# Mutational analysis of a minibinder against a GINS family protein

The target was a DNA replication complex GINS family protein from Nitrososphaerota.

Target sequence: MSQPNPINISFLHTFILQESENEAIQKLDPNFYESLSKYIGDLKNEEYDGVEEKIKNSLLSMVTDIASLLLKLRLEKAISTGSDQSTLLDEEKYILDSQKEMEERKGIILSGILSGKTKLLESTTKNQKPQDD

Starting binder sequence: DRARRRLRLHRKTDERAAKLFKLLIEAFKSPDNDDDFRGVIRLAGQLVEFLSSMAEYAERRGIDDDGLREMLDELEKAIEKREERDDDDEDDD

The two are predicted to dock like this:
């Protein structure tokens, strides 16, 4: 059973332009990244000789560059304050969960620095050591 | 800044398309032993769609890129010529 999604370089190019021209995170099919991964994998598994292999690799390079830039652009939008994240895909939400943890920990460290704390890392957990019981 | 980012993206993509175009034209000039040439035709078809999309975008945004139209015309002619040769030479049944 083949995936009916029309992943190709023309779609990717049109979509990244649309994504870059708008402040809102543009809508993608929920299975977009899985379809893209399959397309790239299928291309990598096609065996050619000589010039044909160079052609395939040039196309792969274009596709992977656009895919990387598209993900980066969508995540940059998602980090912006007040952004509508309803159009993010599950793979992107997975990445953002880790980013939110990083920002939270950054805030804790910065707050400690600015308030003059002498112990900044997990010291609050070790400060339970002075608890009298 | 958005306009400058758009132009930079277009030029980077245009450079990659031109490189792929040159490789495809060289492949079409090689008449040999290409049982896998249907793969090259399929890839060339994708580039035709891509170049058409780029040309429409460039016109809409006022980006002057005459090379896109020339690449598109040359590639379409190369595909058509190659497909005509294959139809004449191959046994259908």
């Amino acid at each position: 059973m083949s995936q009916p999604n029309p992943i190709n370089i023309s779609f990717l190019h049109t979509f990244i332009l649309q994504e870059s021209e708008n402040e809102a995170i543009q809508k993608l099919d929920p299975n977009f990244y899985e379809s893209l991964s399959k397309y790239i994998g299928d291309l990598k598994n096609e065996e050619y000789d000589g010039v044909e292999e160079k052609i395939k690799n040039s196309l792969l390079s274009m596709v992977t560059d656009i895919a990387s830039l598209l993900l980066k652009l969508r995540l940059e939008k998602a980090i912006s304050t007040g952004s509508d994240q309803s159009t993010l895909l599950d793979e992107e939400k997975y990445i953002l969960d880790s980013q939110k943890e990083m920002e939270e920990r950054k805030g804790i460290i910065l707050s400690g620095i600015l308030s003059g704390k002498t112990k900044l890392l997990e010291s609050t957990t070790k400060n339970q050591k002075p608890q009298d019981d | 800044d958005r306009a400058r980012r758009r132009l930079r993206l277009h030029r980077k993509t245009d450079e990659r398309a031109a490189k792929l175009f040159k490789l495809l034209i060289e492949a079409f000039k090689s008449p040999d032993n290409d049982d896998d040439f249907r793969g090259v035709i399929r890839l060339a078809g994708q580039l035709v769609e891509f170049l058409s999309s780029m040309a429409e975008y460039a016109e809409r945004r006022g980006i002057d890129d005459d090379g896109l139209r020339e690449m598109l015309d040359e590639l379409e002619k190369a595909i058509e010529k190659r497909e005509e040769r294959d139809d004449d030479d191959e046994d259908d049944d």

All structures and binding outcomes described here were predicted by computation rather than measured.

## 1. Leu9→Lys/Leu43→Tyr/Glu49→Lys

Given Leu9→Lys/Leu43→Tyr/Glu49→Lys, predicted binding dropped. In the parent, Leu9 on helix 1 rested against target Leu17, Leu43 on helix 2 against target Ile55, and Glu49 grazed target Asn8 and Ser10. The variant could not be placed reliably, so its contacts were unknown. A charge at one hydrophobic contact and a bulky ring at another may have disrupted packing. The starting design remained the parent.

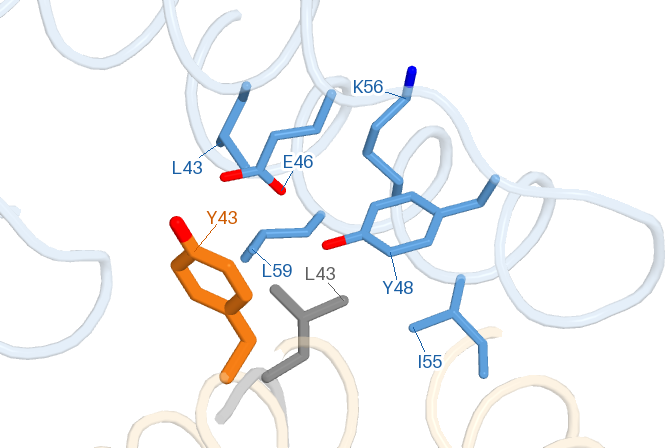
Leu43→Tyr, overlaid on the parent's pose near target Tyr48, Ile55 and Leu59, with the old side chain gray, the new one orange and target residues blue. Dashes in these pictures mark polar contacts in a single prediction; the text counts only contacts that most of the models share.

## 2. Arg2→Gly/Ser53→Lys

With Arg2→Gly/Ser53→Lys, the binder was expected to bind about equally well. Gly2 gave up a salt bridge to target Glu23, and Lys53 exchanged a hydrogen bond to target Thr14 for marginal contact with target Ser10. Binder Arg5, Lys12 and Thr13 gained packing against target Leu73, Asp65 and Ile66, respectively. The lost polar contacts were presumably dispensable or offset by these gains. The parent was kept.

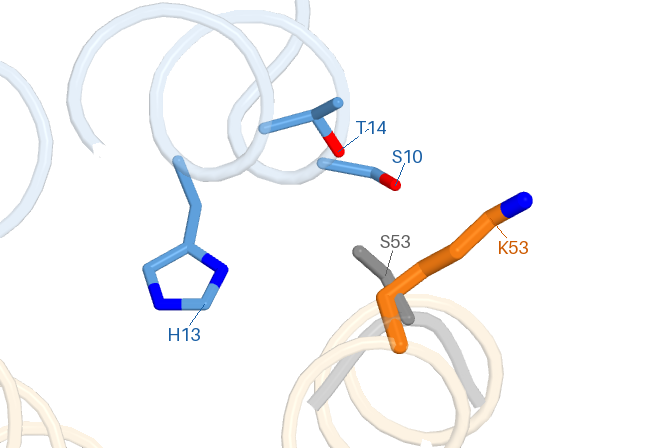
Ser53→Lys beside target Ser10, His13 and Thr14.

## 3. Ala27→His/Arg42→Phe

Here Ala27→His/Arg42→Phe was examined. Modelled binding was diminished, and the variant was set aside. Binder Arg42 had formed a salt bridge with target Glu46 and a hydrogen bond to target Tyr48, neither of which a phenylalanine side chain can supply. Binder Ala27 had lightly touched target Val51 and Ile55, where histidine may have been too large or polar. No reliable pose was available to check either explanation.

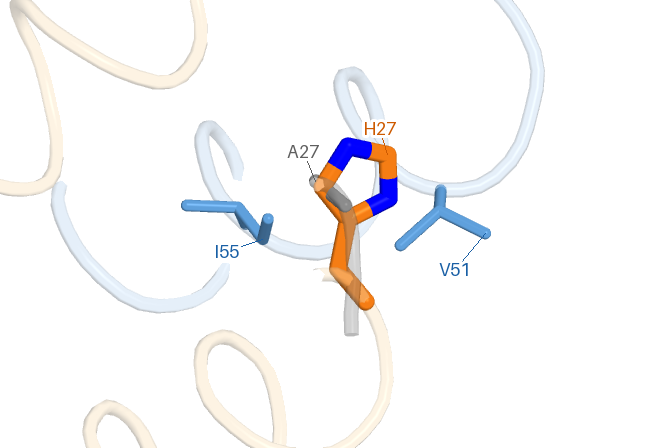
Ala27→His beside target Val51 and Ile55.

## 4. Asp36→Tyr/Arg42→Glu

The model indicated that Asp36→Tyr/Arg42→Glu weakened the interface. Binder Asp36, in a loop, had only brushed target Tyr48, whereas Arg42 had paired with target Glu46. Glutamate at position 42 plausibly turned that attraction into repulsion, although the variant's placement was uncertain and the tyrosine may also have contributed. Neither mutation was retained.

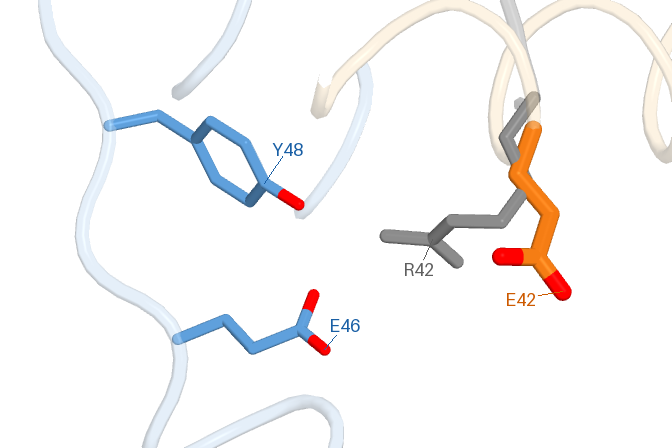
Arg42→Glu with target Glu46 and Tyr48.

## 5. Arg2→Gly/Arg6→Ala

Given Arg2→Gly/Arg6→Ala, predicted binding rose sharply. Near the start of helix 1, Arg6 had made only glancing contact with target Ser20 and Glu21, whereas Ala6 packed against that glutamate. Gly2 again lacked the salt bridge to target Glu23. Binder Asn33 gained a hydrogen bond to target Glu52, and Ser53 lost its bond to target Thr14.

Removing the long side chains may have let this end of the helix sit closer. Arg2→Gly had brought no gain in variant 2, which hinted at a role for Ala6, but alanine was not tested alone. This variant became the parent.

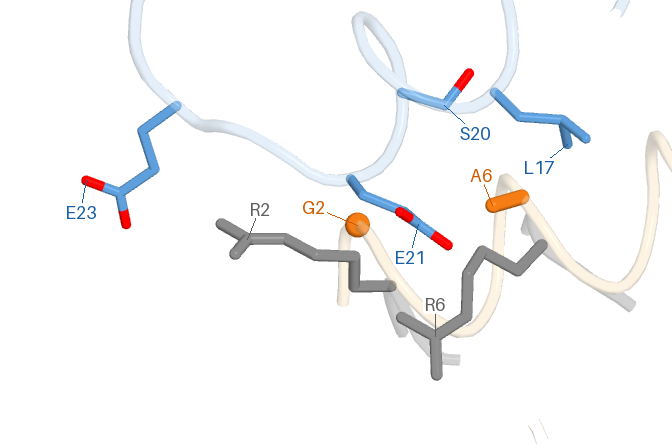
Arg6→Ala and Arg2→Gly near target Leu17, Ser20, Glu21 and Glu23.

## 6. Arg5→Gln/Leu20→Ala

With Arg5→Gln/Leu20→Ala, the binder was expected to bind worse. Arg5 had hydrogen-bonded to the backbone of target Ser20 and lain against target Ser20 and Leu73, while Gln5 scarcely reached target Leu69 and Leu73. Further along helix 1, Ala20 lost the leucine's packing against target Ile55. Both replacements were probably too short, and a new contact between binder Leu43 and target Leu59 did not compensate. The parent was kept.

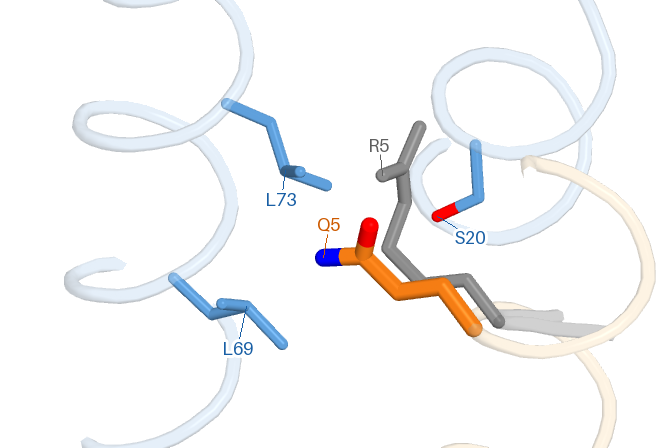
Arg5→Gln with target Ser20, Leu69 and Leu73.

## 7. Arg5→Val/Glu26→Arg/Tyr57→Phe

This variant tested Arg5→Val/Glu26→Arg/Tyr57→Phe. Computed binding was reduced. Val5 still met target Ser20 but lost the backbone hydrogen bond and the contact with target Leu73. Arg26 brought a positive charge close to target Lys54, where glutamate had made no stable contact. Phe57 stayed against target Leu17 but lacked the hydroxyl that had bonded to target Glu21. Any of these could have been costly, and none was carried forward.

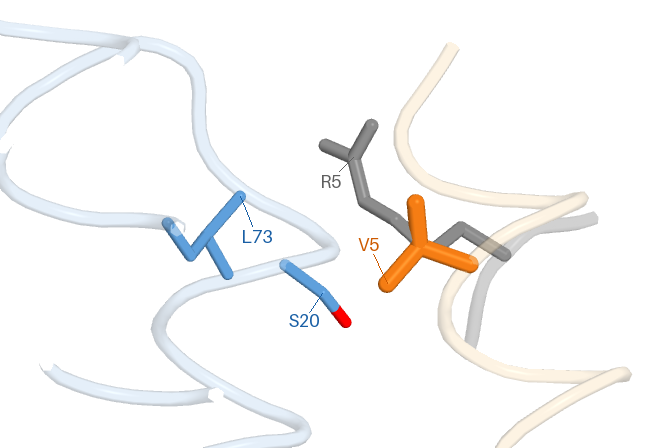
Arg5→Val beside target Ser20 and Leu73.

## 8. Ala3→Gln/Leu9→Ile

According to the model, Ala3→Gln/Leu9→Ile strengthened the interface. The contacts did not explain the gain: binder position 3 remained without a stable partner, Ile9 met target Ile16, Leu17 and Leu69 just as leucine had, and binder Asn33 lost its hydrogen bond to target Glu52. The β-branched isoleucine may have fitted the hydrophobic patch more closely, though an effect of Gln3 could not be excluded. Both mutations entered the parent.

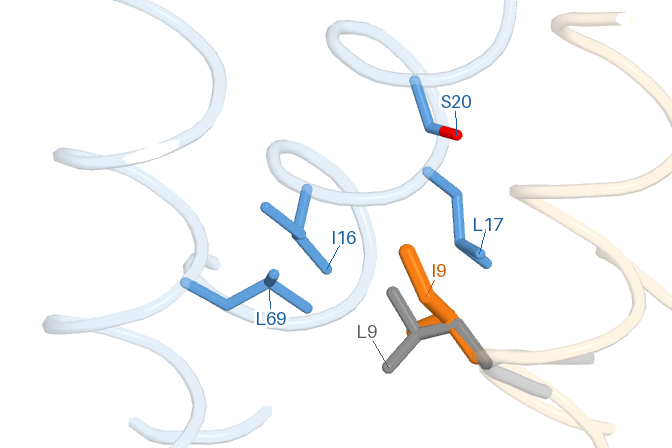
Leu9→Ile among target Ile16, Leu17, Ser20 and Leu69.

## 9. Leu20→Ala/Glu49→Leu/Ser53→His

Given Leu20→Ala/Glu49→Leu/Ser53→His, predicted binding fell steeply. Leu20 had packed against target Ile55 and Met62, whereas Ala20 only grazed target Ser58 and Met62. On helix 2, Leu49 settled against target Ser10, but His53 lost the serine's hydrogen bond to target His13. As in variant 6, alanine probably left hydrophobic surface uncovered, and the helix 2 mutations may have added to the cost. The parent was unchanged.

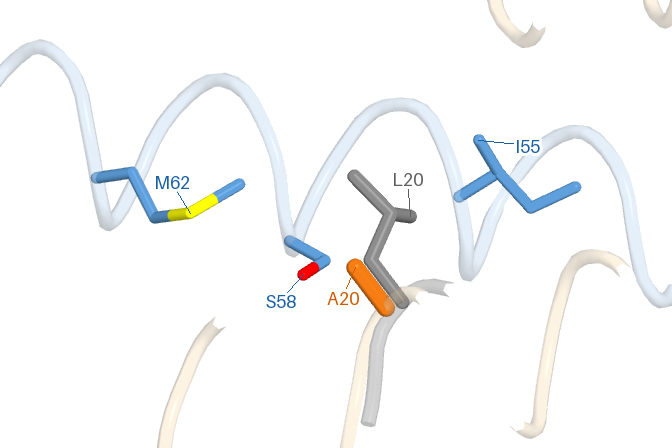
Leu20→Ala facing target Ile55, Ser58 and Met62.

## 10. Arg16→Leu/Gly39→Trp

With Arg16→Leu/Gly39→Trp, the binder was predicted to bind about as well as the parent. Leu16 packed against target Met62 and Asp65 but lost the arginine's salt bridge to that aspartate and its hydrogen bond to target Ser61. On helix 2, Trp39 covered target Tyr48, Ile55 and Lys56, where glycine had hardly made contact. Added packing may have balanced the polar losses. The variant was not adopted.

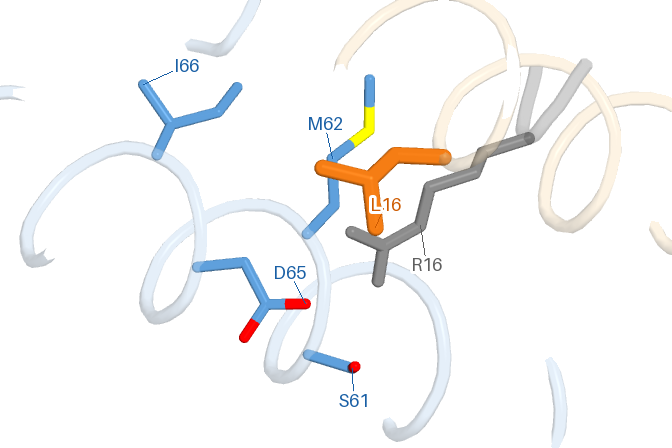
Arg16→Leu with target Ser61, Met62, Asp65 and Ile66.

## 11. Ile9→Leu/Gly39→Asp/Glu49→Lys

Here Ile9→Leu/Gly39→Asp/Glu49→Lys was examined. Modelled binding was greatly diminished. Leu9 kept the same hydrophobic partners, and Lys49 remained peripheral. Asp39 lay against target Tyr48, while binder Leu43 lost contact with target Tyr48 and Lys56, and binder Gln46 lost its hydrogen bond to target Tyr39. Binder Asp36 also came close to the like-charged target Glu52. An extra carboxylate may have suited this acidic region poorly, although reverting position 9 could also have mattered. The parent was kept.

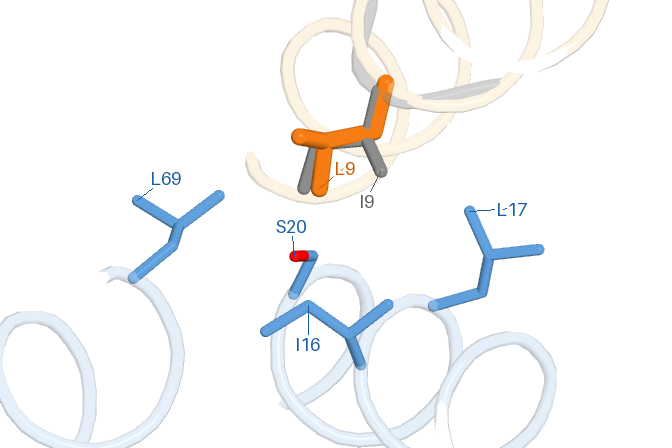
Ile9→Leu among target Ile16, Leu17, Ser20 and Leu69.

## 12. Ile9→Val/Ser53→Val

The model indicated that Ile9→Val/Ser53→Val weakened the interface severely. Val9, one carbon smaller, retained target Ile16 and Leu17 but no longer reached target Leu69. Val53 traded a hydrogen bond to target His13 for packing against target Thr14, and binder Arg16 lost its bond to target Ser61. An underfilled hydrophobic patch and the missing serine hydroxyl were both plausible causes. The variant was discarded.

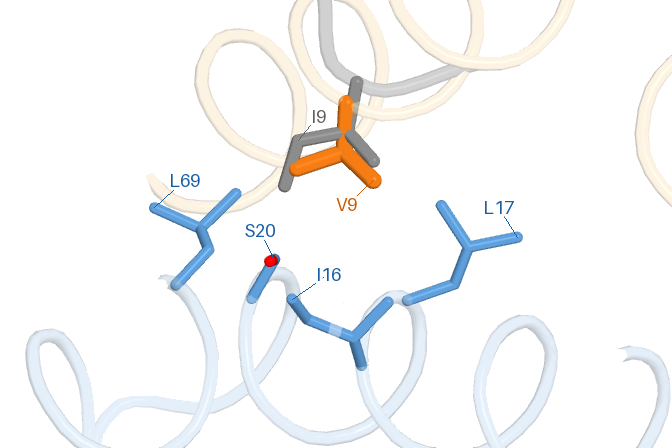
Ile9→Val near target Ile16, Leu17, Ser20 and Leu69.

## 13. Thr13→Ile/Phe50→Leu/Met54→Ile

Given Thr13→Ile/Phe50→Leu/Met54→Ile, predicted binding rose. These binder positions converged on target His13 from both helices. Ile13 added contact with target Ile66, Leu50 kept the phenylalanine's partners (target Ile9, His13 and Met62), and Ile54 stayed against target His13. Binder Asp36, Gln46 and Tyr57 also gained packing against target Tyr48, Tyr39 and Glu21, respectively. The branched aliphatic set may have seated the helices more snugly, but no single mutation could be credited. This variant became the parent.

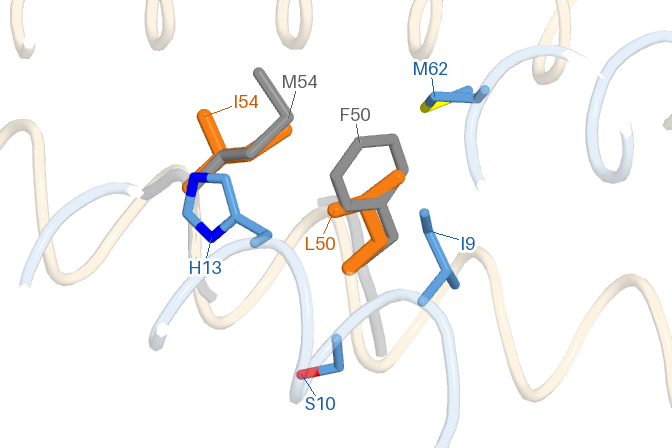
Phe50→Leu and Met54→Ile with target Ile9, Ser10, His13 and Met62.

## 14. Leu23→Ala/Gly39→Leu/Tyr57→Phe

With Leu23→Ala/Gly39→Leu/Tyr57→Phe, the binder was expected to bind far worse. Ala23 on helix 1 retained target Ile55 but lost the leucine's contact with target Val51. Phe57 lost both packing and hydrogen bonding with target Glu21. Leu39 gained target Tyr48, Ile55 and Lys56, while binder Asp36 and Leu43 lost their hold on that tyrosine. The new leucine thus seemed partly to displace existing contacts, leaving the other losses uncompensated. The parent was retained.

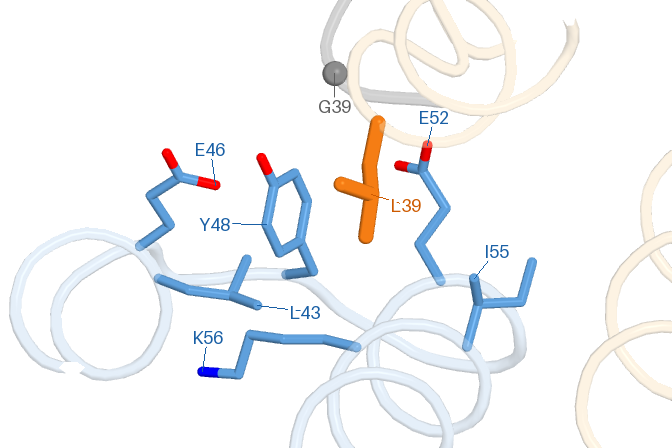
Gly39→Leu near target Tyr48, Glu52, Ile55 and Lys56.

## 15. Arg16→Gln/Ala17→Ser

This variant tested Arg16→Gln/Ala17→Ser. Computed binding was essentially unaffected. Gln16 stayed against target Met62 and replaced the salt bridge to target Asp65 with a hydrogen bond, losing the bond to target Ser61. Ser17, like alanine, only skimmed target Met62. Together with variant 10, this suggested that binder position 16 did not require a positive charge. The parent was kept.

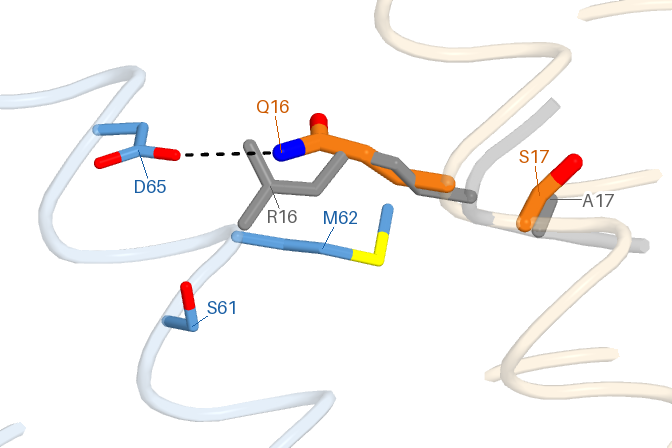
Arg16→Gln and Ala17→Ser beside target Ser61, Met62 and Asp65.

## 16. His10→Asn/Leu47→Met

In the model, His10→Asn/Leu47→Met left the interface about as strong as before. Binder His10 had only brushed target Leu17, whereas Asn10 packed against it and hydrogen-bonded to target His13. Binder position 47 had no stable target partner in either form. Meanwhile, binder Arg5 lost its salt bridge to target Glu76, and Tyr57 lost its contacts with target Glu21. Gains and losses appeared to cancel, and neither mutation was retained.

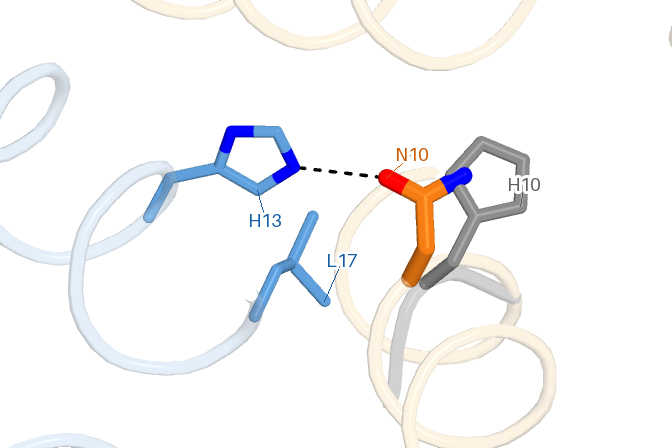
His10→Asn with target His13 and Leu17.

## 17. Ala6→Leu/Ile9→Ala/Ile54→Met

Given Ala6→Leu/Ile9→Ala/Ile54→Met, predicted binding dropped sharply. Ala9 gave up the isoleucine's packing against target Ile16, Leu17 and Leu69. Leu6 spread over target Leu17, Ser20 and Glu21 but lost a backbone hydrogen bond to that serine, while Met54 remained against target His13. The salt bridge from binder Arg5 to target Glu76 also disappeared. Emptying the hydrophobic patch was a likely cause, though it could not be separated from the other mutations. The variant was not adopted.

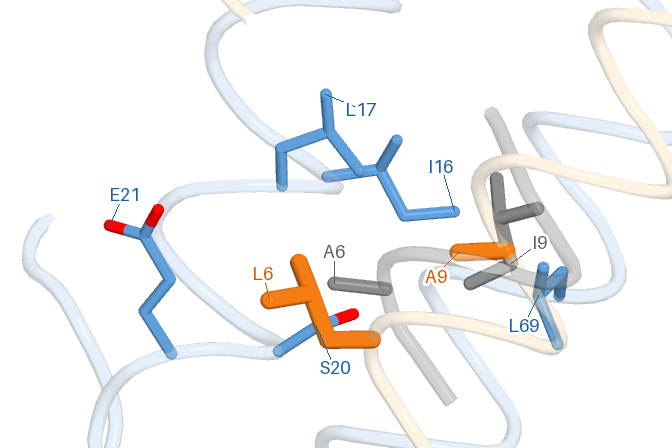
Ala6→Leu and Ile9→Ala near target Ile16, Leu17, Ser20, Glu21 and Leu69.

## Final design and target preferences

Variant 13 was the best design, with a confidently modelled interface and far better predicted binding than the start. It carried Arg2→Gly/Ala3→Gln/Arg6→Ala/Leu9→Ile/Thr13→Ile/Phe50→Leu/Met54→Ile.

Final binder sequence: DGQRRALRIHRKIDERAAKLFKLLIEAFKSPDNDDDFRGVIRLAGQLVELLSSIAEYAERRGIDDDGLREMLDELEKAIEKREERDDDDEDDD

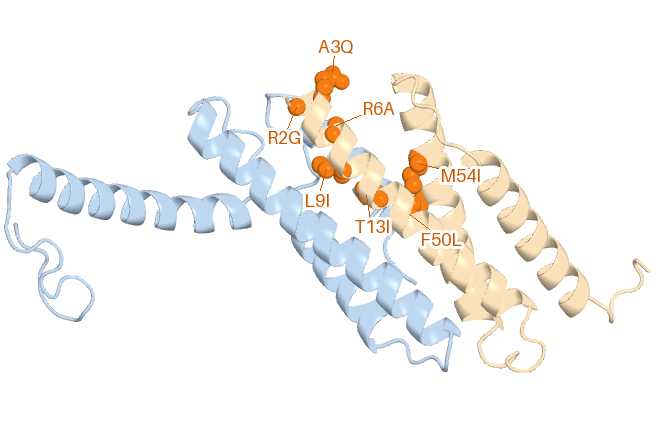
The final complex, with the target pale blue, the binder pale orange and side chains that differ from the start shown as orange spheres.

Because mutations were made in groups, preferences at single positions remained inferences. The predictions favored branched aliphatic side chains along the target's helices: isoleucine at binder position 9 against target Ile16, Leu17 and Leu69, and binder Ile13, Leu50 and Ile54 around target His13. They also favored keeping binder Leu20, Leu23 and Leu43 around target Ile55, and placing small residues at binder positions 2 and 6, beside target Ser20 and Glu21.

Around this core, the favored designs kept polar residues with matching partners: binder Arg5 with target Glu76, Arg42 with target Glu46, Ser53 with target Ser10 and His13, and Tyr57 with target Glu21. Binder position 16 tolerated leucine or glutamine. The changes to avoid, as judged by the predictions, were shortening binder positions 5, 9, 20 or 23, removing the Tyr57 hydroxyl, replacing Arg42, and introducing charge into the hydrophobic patch or beside a like charge on the target.